The target is a PNT domain-containing protein from Arthropoda.

Target sequence: MPAQVPPLTPGTNKKMTEALKASFASWEKEQIKLNIVKDPREWNETAVEHWLSWAIREFSLEGVKLQQFCMRGKDICAMGKEAFLARAPPFMGDILWEHLEILQKGVEYTDCYPP

Starting minibinder sequence: NEEEKEKVEVLKRKLKIWNGLFERYADEIERYIEMGKIEKAKEKFKILKELEEMIRKRFKKMVEELGNEEVYEIYDKVVEKQKEILKKLKKLIN

In silico complex, binder last:
Amino acid sequence: MPAQVPPLTPGTNKKMTEALKASFASWEKEQIKLNIVKDPREWNETAVEHWLSWAIREFSLEGVKLQQFCMRGKDICAMGKEAFLARAPPFMGDILWEHLEILQKGVEYTDCYPP
Amino acid sequence: NEEEKEKVEVLKRKLKIWNGLFERYADEIERYIEMGKIEKAKEKFKILKELEEMIRKRFKKMVEELGNEEVYEIYDKVVEKQKEILKKLKKLIN
């Protein structure tokens, strides 16, 4: 079987990451307001719903249906990109998945500190 | 007015995010071309054209509803650049 080509590497399209960073402050405020933990793998169903509601407003994802994601953060993070994208309209899932991946990677680096 | 400024900044962020997705897919296509996977690049190119159309039509409505000159100018530049990228990629896969 051919090797799986990752969708993108961190160094190939910094514009997407930079655009999403403008929304990080907005999500961080929501997290603090609602007492939602940083690690999306630890989110309960209510936290997932809050994240999706925020993202729909922030990224104009009005075709995303919350009932498709009535699950814990660990379940969403574990299902894989293909399964996740199948639950959302075209392209909207890509934006959601990218934001979710950035949140997970941010925690991975923070898991090793504060040393 | 502060409400209009907020709506302008929100729409600009939305447009930047969607354009970022477009450019990410465009970079992926270039990478397939560099790897010699031209048929895969052609498949992804059809998808990229769909994304360009979706972005252009959706944001046209939002920009028209807001009626702000700065956002119109930004929107026009994004549309022009995406069309330039599509032309470049089409030449590379042909």

Every structure and binding effect here is a model's prediction, presumably a sensible guess, and none has been measured.

In the binder's first helix, Trp18 hydrogen-bonds to the backbone of target Phe59 and nestles among Leu61, Phe91, Met92 and Ile95. What is the verdict on p.Trp18Ile: tighter, looser or the same predicted binding? Far looser. Isoleucine only grazes target Phe59, Leu61 and Phe91. It is probably too small for this hydrophobic patch, and it has no ring NH to donate a hydrogen bond.

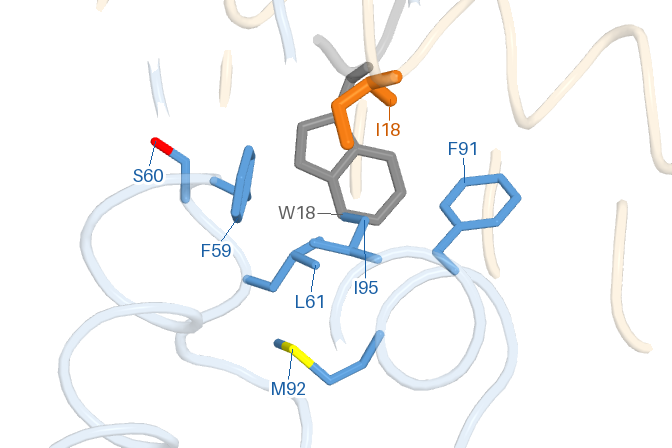
The p.Trp18Ile site with target Phe59, Leu61, Phe91, Met92 and Ile95, showing the old side chain in gray, the new in orange and the target in blue. In every panel, a dashed line is a polar contact in that particular model; the text follows the consensus of the predictions, so the two can differ.

Binder Lys14 hydrogen-bonds to target Ser60 and the Arg57 backbone, Asp27 skims Leu8 and Thr12, and Met54, in the second helix, rests on Phe91. Are p.Lys14Arg, p.Asp27Glu and p.Met54Tyr together likely to harm binding? No, they are likely neutral, and the parent sequence stays. Arg14 bonds to the target backbone at Arg57 and Glu58, Glu27 bonds to Asn13, and Tyr54 bonds to Glu62 while touching Met92. The first two swaps conserve charge, which may help explain the tolerance.

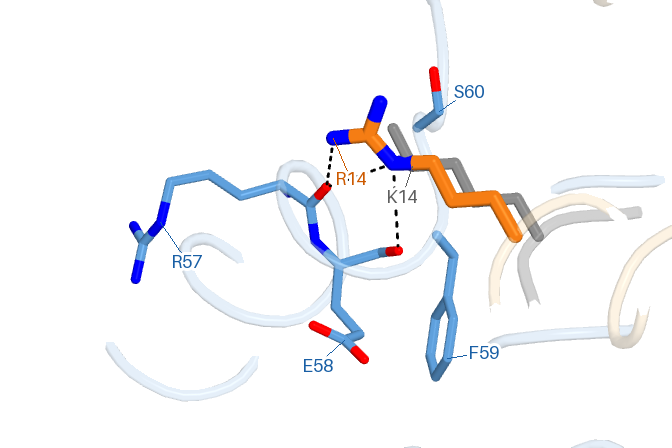
The p.Lys14Arg site with target Arg57, Glu58, Phe59 and Ser60.

Binder Tyr25, in the first helix, leans on target Phe91 and hydrogen-bonds to Asp94. A basic question: what does p.Tyr25Pro do to predicted affinity? It reduces it. Proline keeps no steady contact with the target and, lacking a backbone NH, may also disturb the helix.

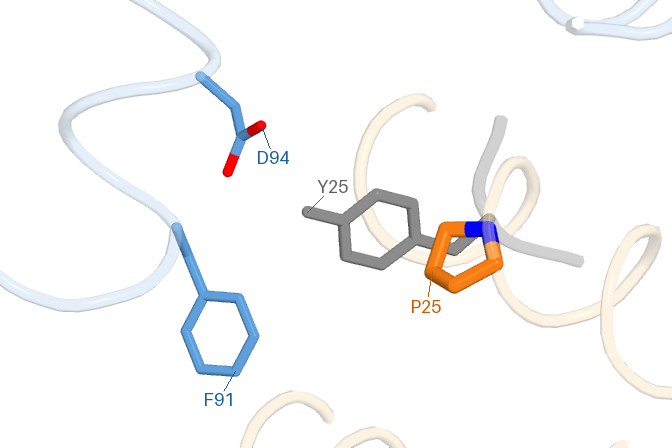
The p.Tyr25Pro site with target Phe91 and Asp94.

Binder Arg13 touches target Ala22 and forms a salt bridge with Glu58, Glu23 pairs with Lys15, and Leu51 in the second helix meets Phe91. With p.Arg13Gly, p.Glu23His and p.Leu51Ile, is predicted binding tighter, looser or the same? Much looser. The model cannot place this binder reliably. Removing both charge pairs and putting flexible glycine in a helix could each contribute, but no single swap can be blamed.

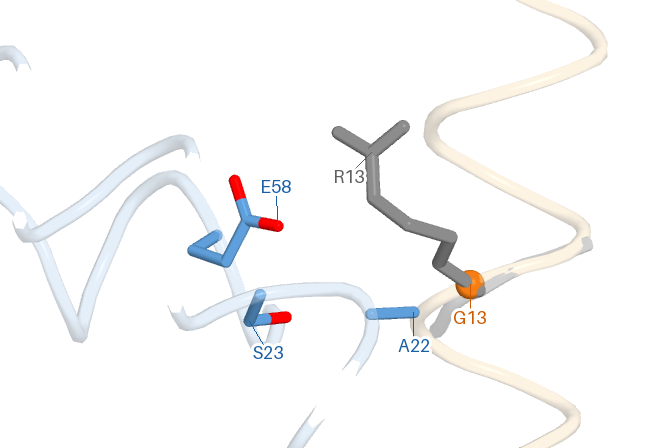
The p.Arg13Gly site, overlaid on the parent's pose, with target Ala22, Ser23 and Glu58.

Glu28, in the binder's first helix, just brushes target Leu8. Is p.Glu28Met likely to be harmful to binding? Yes, likely harmful. Methionine reaches target Val5 and Pro6, and binder Arg31 gains a hydrogen bond to Thr9, so the contacts do not explain the decline.

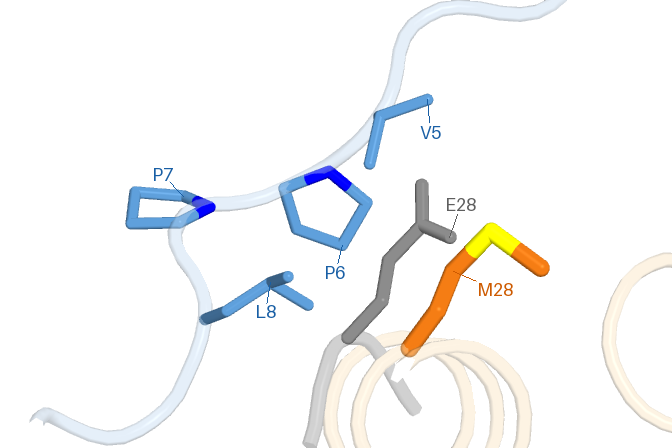
The p.Glu28Met site with target Val5, Pro6, Pro7 and Leu8.

Arg58, in the binder's second helix, bonds to the backbone of target Ser60 and forms a salt bridge with Glu62. What does p.Arg58Leu do to predicted affinity? It raises it, and this design becomes the parent sequence. Leucine lies against target Ser60, while binder Glu50 gains contact with Phe91. Perhaps the salt bridge is worth little in competition with water, and a compact, helix-friendly side chain sits more easily beside this loop.

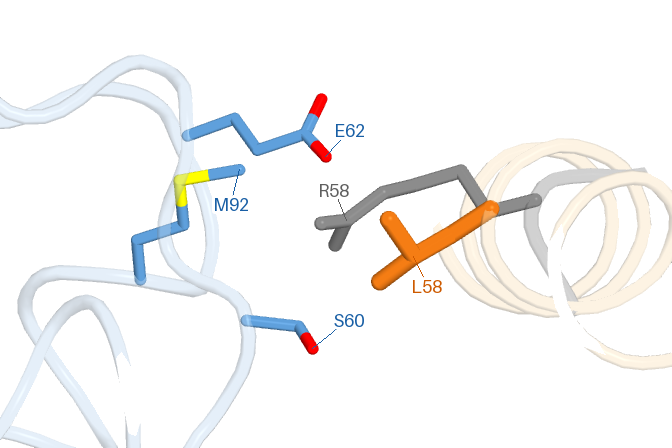
The p.Arg58Leu site with target Ser60, Glu62 and Met92.

Binder Ile17, in the first helix, sits against target Ala19, Phe59 and Ile95. What is the call on p.Ile17Val: tighter, looser or unchanged in the model? Tighter, and the swap joins Leu58 in the parent sequence. Valine keeps those neighbors and also meets target Leu20. Being one carbon smaller may let it settle more snugly into this hydrophobic spot.

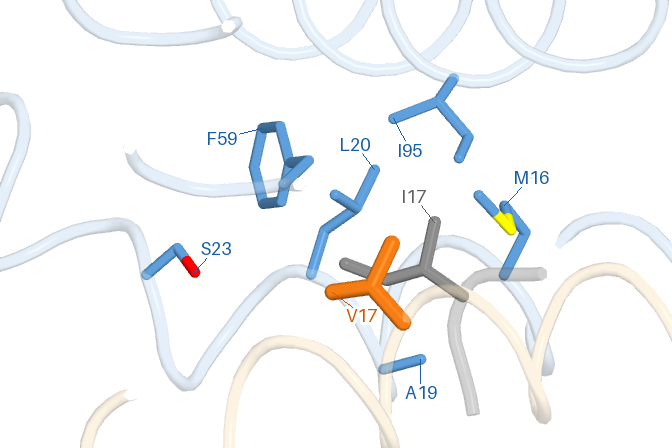
The p.Ile17Val site with target Ala19, Leu20, Phe59 and Ile95.

Binder Leu51 lies against the ring of target Phe91. Is p.Leu51Val likely to hurt binding? Yes, likely very harmful. Valine still touches Phe91, but binder Ile47 and Met54 lose hold of that ring, and Tyr25 loses its bond to target Asp94. Leucine's length and shape seem to organize the surrounding contacts.

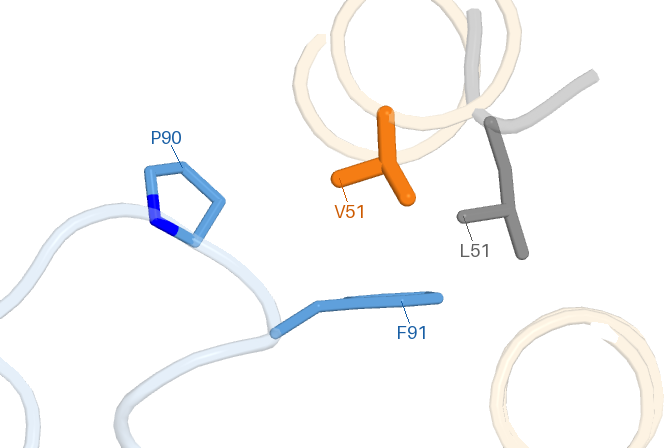
The p.Leu51Val site with target Pro90 and Phe91.

Binder Arg13 pairs with target Glu58, Asp27 touches Thr12, and Met54 touches Phe91. What do p.Arg13Trp, p.Asp27Arg and p.Met54Phe together do to expected affinity? They reduce it sharply. Trp13 spreads over target Ala22, Ser23, Glu58 and Phe59, Arg27 meets Pro7 and Thr12, and Phe54 meets Met92. The salt bridge disappears and the binder shifts, possibly to accommodate the added bulk, though the swaps cannot be judged separately.

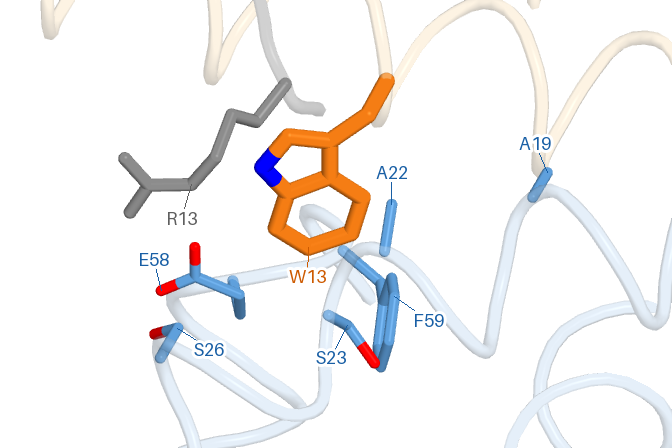
The p.Arg13Trp site with target Ala22, Ser23, Glu58 and Phe59.

Consider binder Leu51 again, beside target Phe91. Is binding predicted to be tighter, looser or the same with p.Leu51Asn? Far looser. Asparagine still reaches the ring, but binder Met54 no longer does, and the bond from Tyr25 to target Asp94 breaks. New hydrogen bonds from binder Asp27 to target Thr9 do not compensate. A polar amide is probably a poor substitute for leucine in this oily setting.

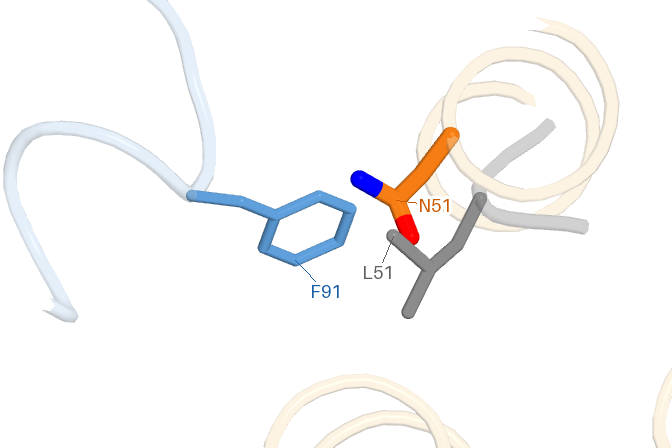
The p.Leu51Asn site with target Phe91.

In the parent sequence that carries Val17 and Leu58, Trp18 still bonds to the target's Phe59 backbone and touches Leu61, Phe91, Met92 and Ile95. Is p.Trp18Ile likely to be harmful here? Yes, likely severely so. This time the model finds no trustworthy binding arrangement, which supports the view that tryptophan is an anchor.

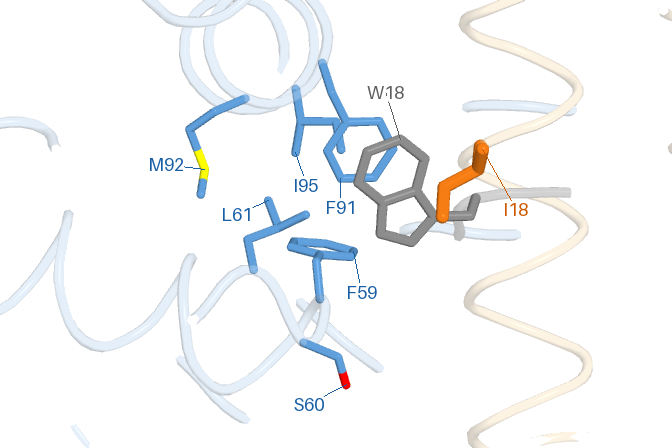
The p.Trp18Ile site with target Phe59, Leu61, Phe91, Met92 and Ile95.

Binder Lys14 bonds to target Arg57 and Ser60 and lies along Glu58, Asp27 touches Thr12, and Lys44 in the second helix has no lasting partner. What do p.Lys14Leu, p.Asp27Tyr and p.Lys44His do to predicted affinity? They greatly reduce it, leaving the binder's position uncertain. Leucine cannot supply lysine's hydrogen bonds, a plausible cause, although the other swaps may share responsibility.

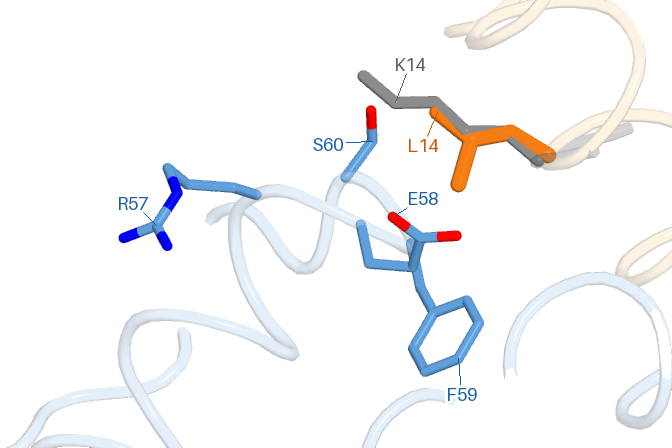
The p.Lys14Leu site, overlaid on the parent's pose, with target Arg57, Glu58, Phe59 and Ser60.

Glu50, in the binder's second helix, rests against target Phe91. What is the verdict on p.Glu50Tyr: tighter, looser or the same predicted binding? Tighter, so Tyr50 enters the parent sequence. Tyrosine keeps the Phe91 contact, and an aromatic ring probably suits that nonpolar neighbor better than a carboxylate. The gain comes even though binder Arg24 gives up its salt bridge with target Glu98 as it moves against Asn13.

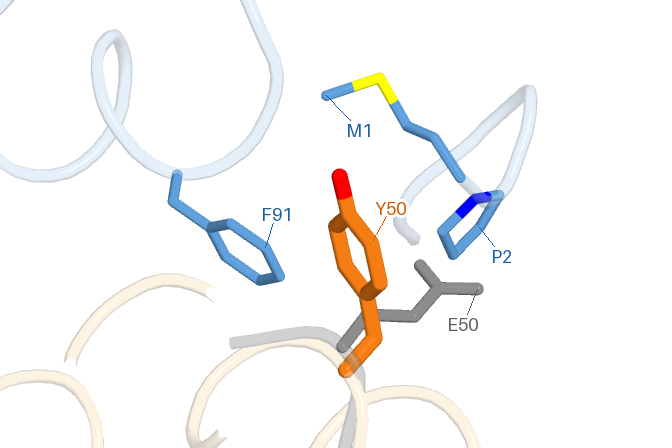
The p.Glu50Tyr site with target Met1, Pro2 and Phe91.

In the binder's first helix, Arg13 pairs with target Glu58, Leu21 touches Met16, Phe91, Asp94 and Ile95, and Glu28 has no stable contact. Are p.Arg13Gln, p.Leu21Val and p.Glu28Pro likely to damage binding? Yes, likely by a large margin. Gln13 bonds to target Ser23 and the Ala19 backbone, Val21 retains only Met16 and Ile95, and Pro28 meets Leu8. The lost charge pair, the shorter hydrophobic side chain and a proline within the helix are all possible causes.

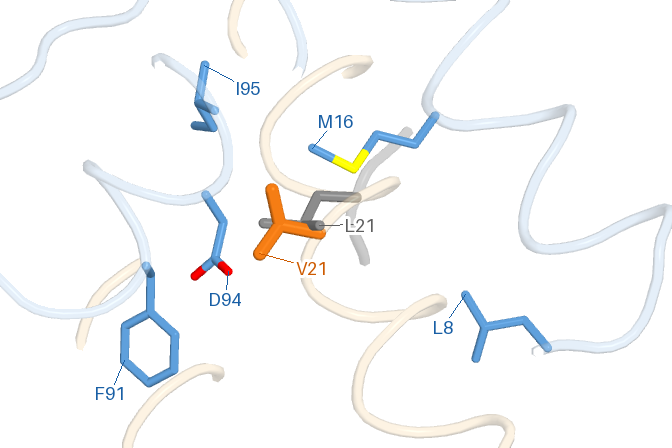
The p.Leu21Val site with target Met16, Phe91, Asp94 and Ile95.

Binder Lys14 hydrogen-bonds to target Ser60 and the Arg57 backbone, alongside Glu58. What does p.Lys14Gln alone do to predicted affinity? It reduces it greatly. Glutamine bonds to the target backbone at Arg57 and Glu58 but misses Ser60, and the salt bridge from binder Asp27 to target Lys15 is lost. Since the design containing Arg14 holds up while those with leucine or glutamine do not, a long, positive side chain probably suits these backbone carbonyls and the acidic Glu58.

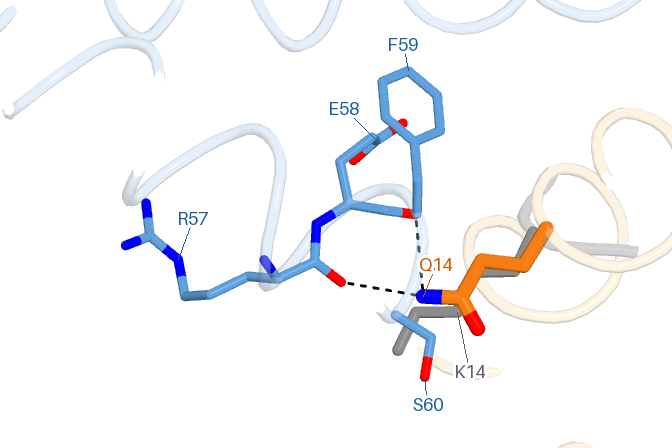
The p.Lys14Gln site with target Arg57, Glu58, Phe59 and Ser60.

Binder Leu21 spans target Met16, Phe91, Asp94 and Ile95. With p.Leu21Val on its own, is modelled binding tighter, looser or the same? Looser. Valine no longer reaches target Asp94, and binder Trp18 loses touch with Leu61. Leucine appears to fill this space better, and the swap may account for part of the larger drop seen when it accompanies Gln13 and Pro28.

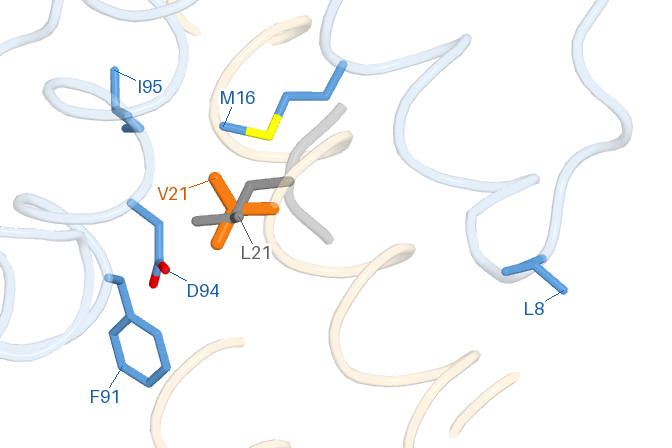
The p.Leu21Val site with target Leu8, Met16, Phe91, Asp94 and Ile95.

In the present parent sequence, Asp27 forms a salt bridge with target Lys15. Is p.Asp27Lys likely to be harmful to binding? Yes, likely harmful. The new lysine only skims target Thr12, and binder Lys81, in the third helix, now lies close to Lys15. Reversing the charge probably trades attraction for repulsion.

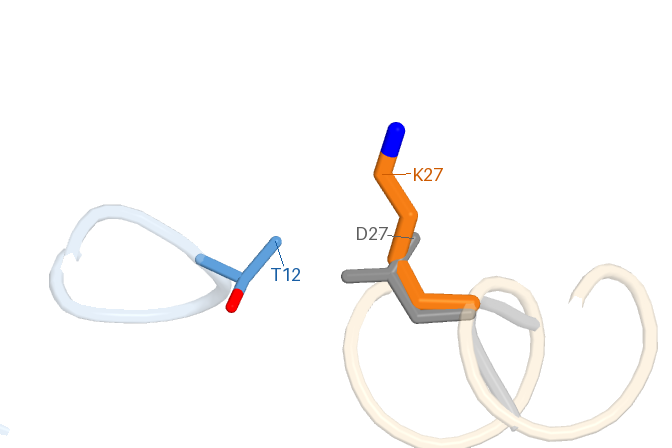
The p.Asp27Lys site with target Thr12, the parent binder overlaid on the new pose.

Binder Leu21, Tyr50 and Leu51 all touch target Phe91, with Leu21 also meeting Met16, Asp94 and Ile95. What do p.Leu21Phe, p.Tyr50Leu and p.Leu51Met do to computed affinity? They reduce it substantially. Phe21 loses target Ile95, Leu50 has no steady partner, and Met51 stays on Phe91. All three are hydrophobic, which suggests that shape matters here too, though their individual effects are unknown.

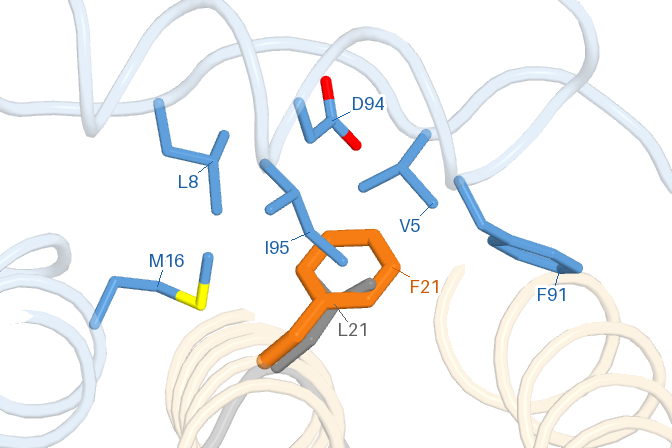
The p.Leu21Phe site with target Met16, Phe91, Asp94 and Ile95.

Binder Val10 in the first helix and Lys44 in the second make no consistent target contact, while Met54 rests on Phe91. Do p.Val10Leu, p.Lys44Phe and p.Met54Tyr give tighter, looser or the same predicted binding? Tighter, and all three are kept. Leu10 reaches target Glu58, Phe44 lies against Pro6, and Tyr54 lightly brushes Glu62 and Met92. Binder Glu28 also engages target Leu8 and Thr9, while Tyr25 loses its bond to Asp94. Extending the interface at its edges may be what helps, but the credit belongs to the group.

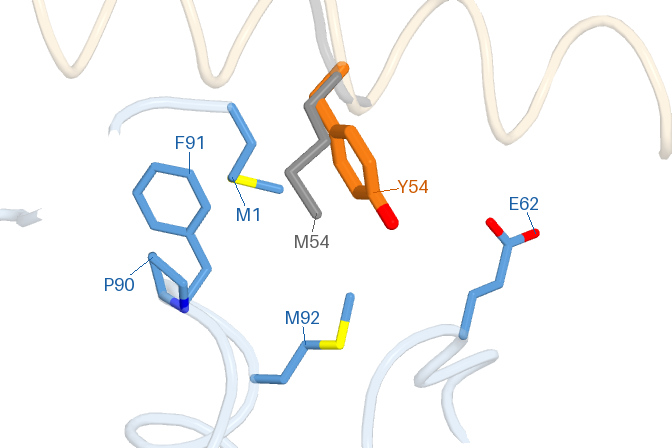
The p.Met54Tyr site with target Glu62, Phe91 and Met92.

This design is the best overall, with a confidently modelled interface and far better predicted binding than the start. It carries p.Val10Leu, p.Ile17Val, p.Lys44Phe, p.Glu50Tyr, p.Met54Tyr and p.Arg58Leu.

Final sequence: NEEEKEKVELLKRKLKVWNGLFERYADEIERYIEMGKIEKAKEFFKILKYLEEYIRKLFKKMVEELGNEEVYEIYDKVVEKQKEILKKLKKLIN

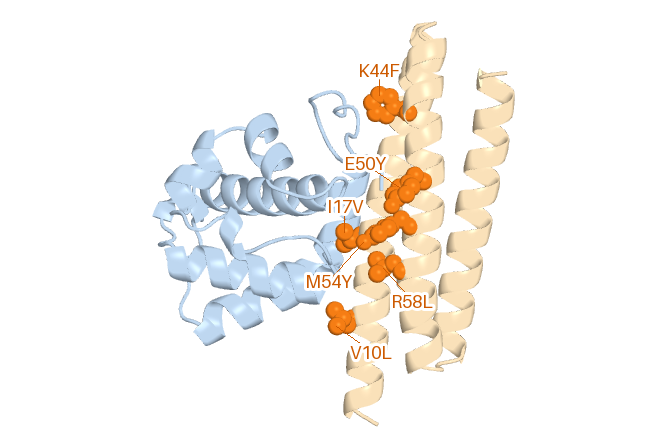
The whole final complex, with the target in pale blue, the binder in pale orange and the side chains that differ from the start as orange spheres.

The predictions favor a closely fitted hydrophobic core against target Phe59, Phe91, Met92 and Ile95. On the binder, that means a large tryptophan at 18, a small valine at 17, leucines at 21 and 51, and tyrosines at 25 and 50 beside Phe91. Around this core they favor a long, positive side chain at 14 for the target's Arg57 to Ser60 stretch, an acidic one at 27 for Lys15, and leucine over arginine at 58. Arg13, paired with target Glu58, seems worth keeping, and Leu10, Phe44 and Tyr54 are favored together, though none of these four is tested alone.

The predictions argue against shrinking binder positions 18, 21 or 51, making 51 polar, removing the charge at 14, reversing it at 27, and placing proline in the first helix. Extra contacts are not enough by themselves, as Met28 shows: this target appears to reward the right shape and charge at each position.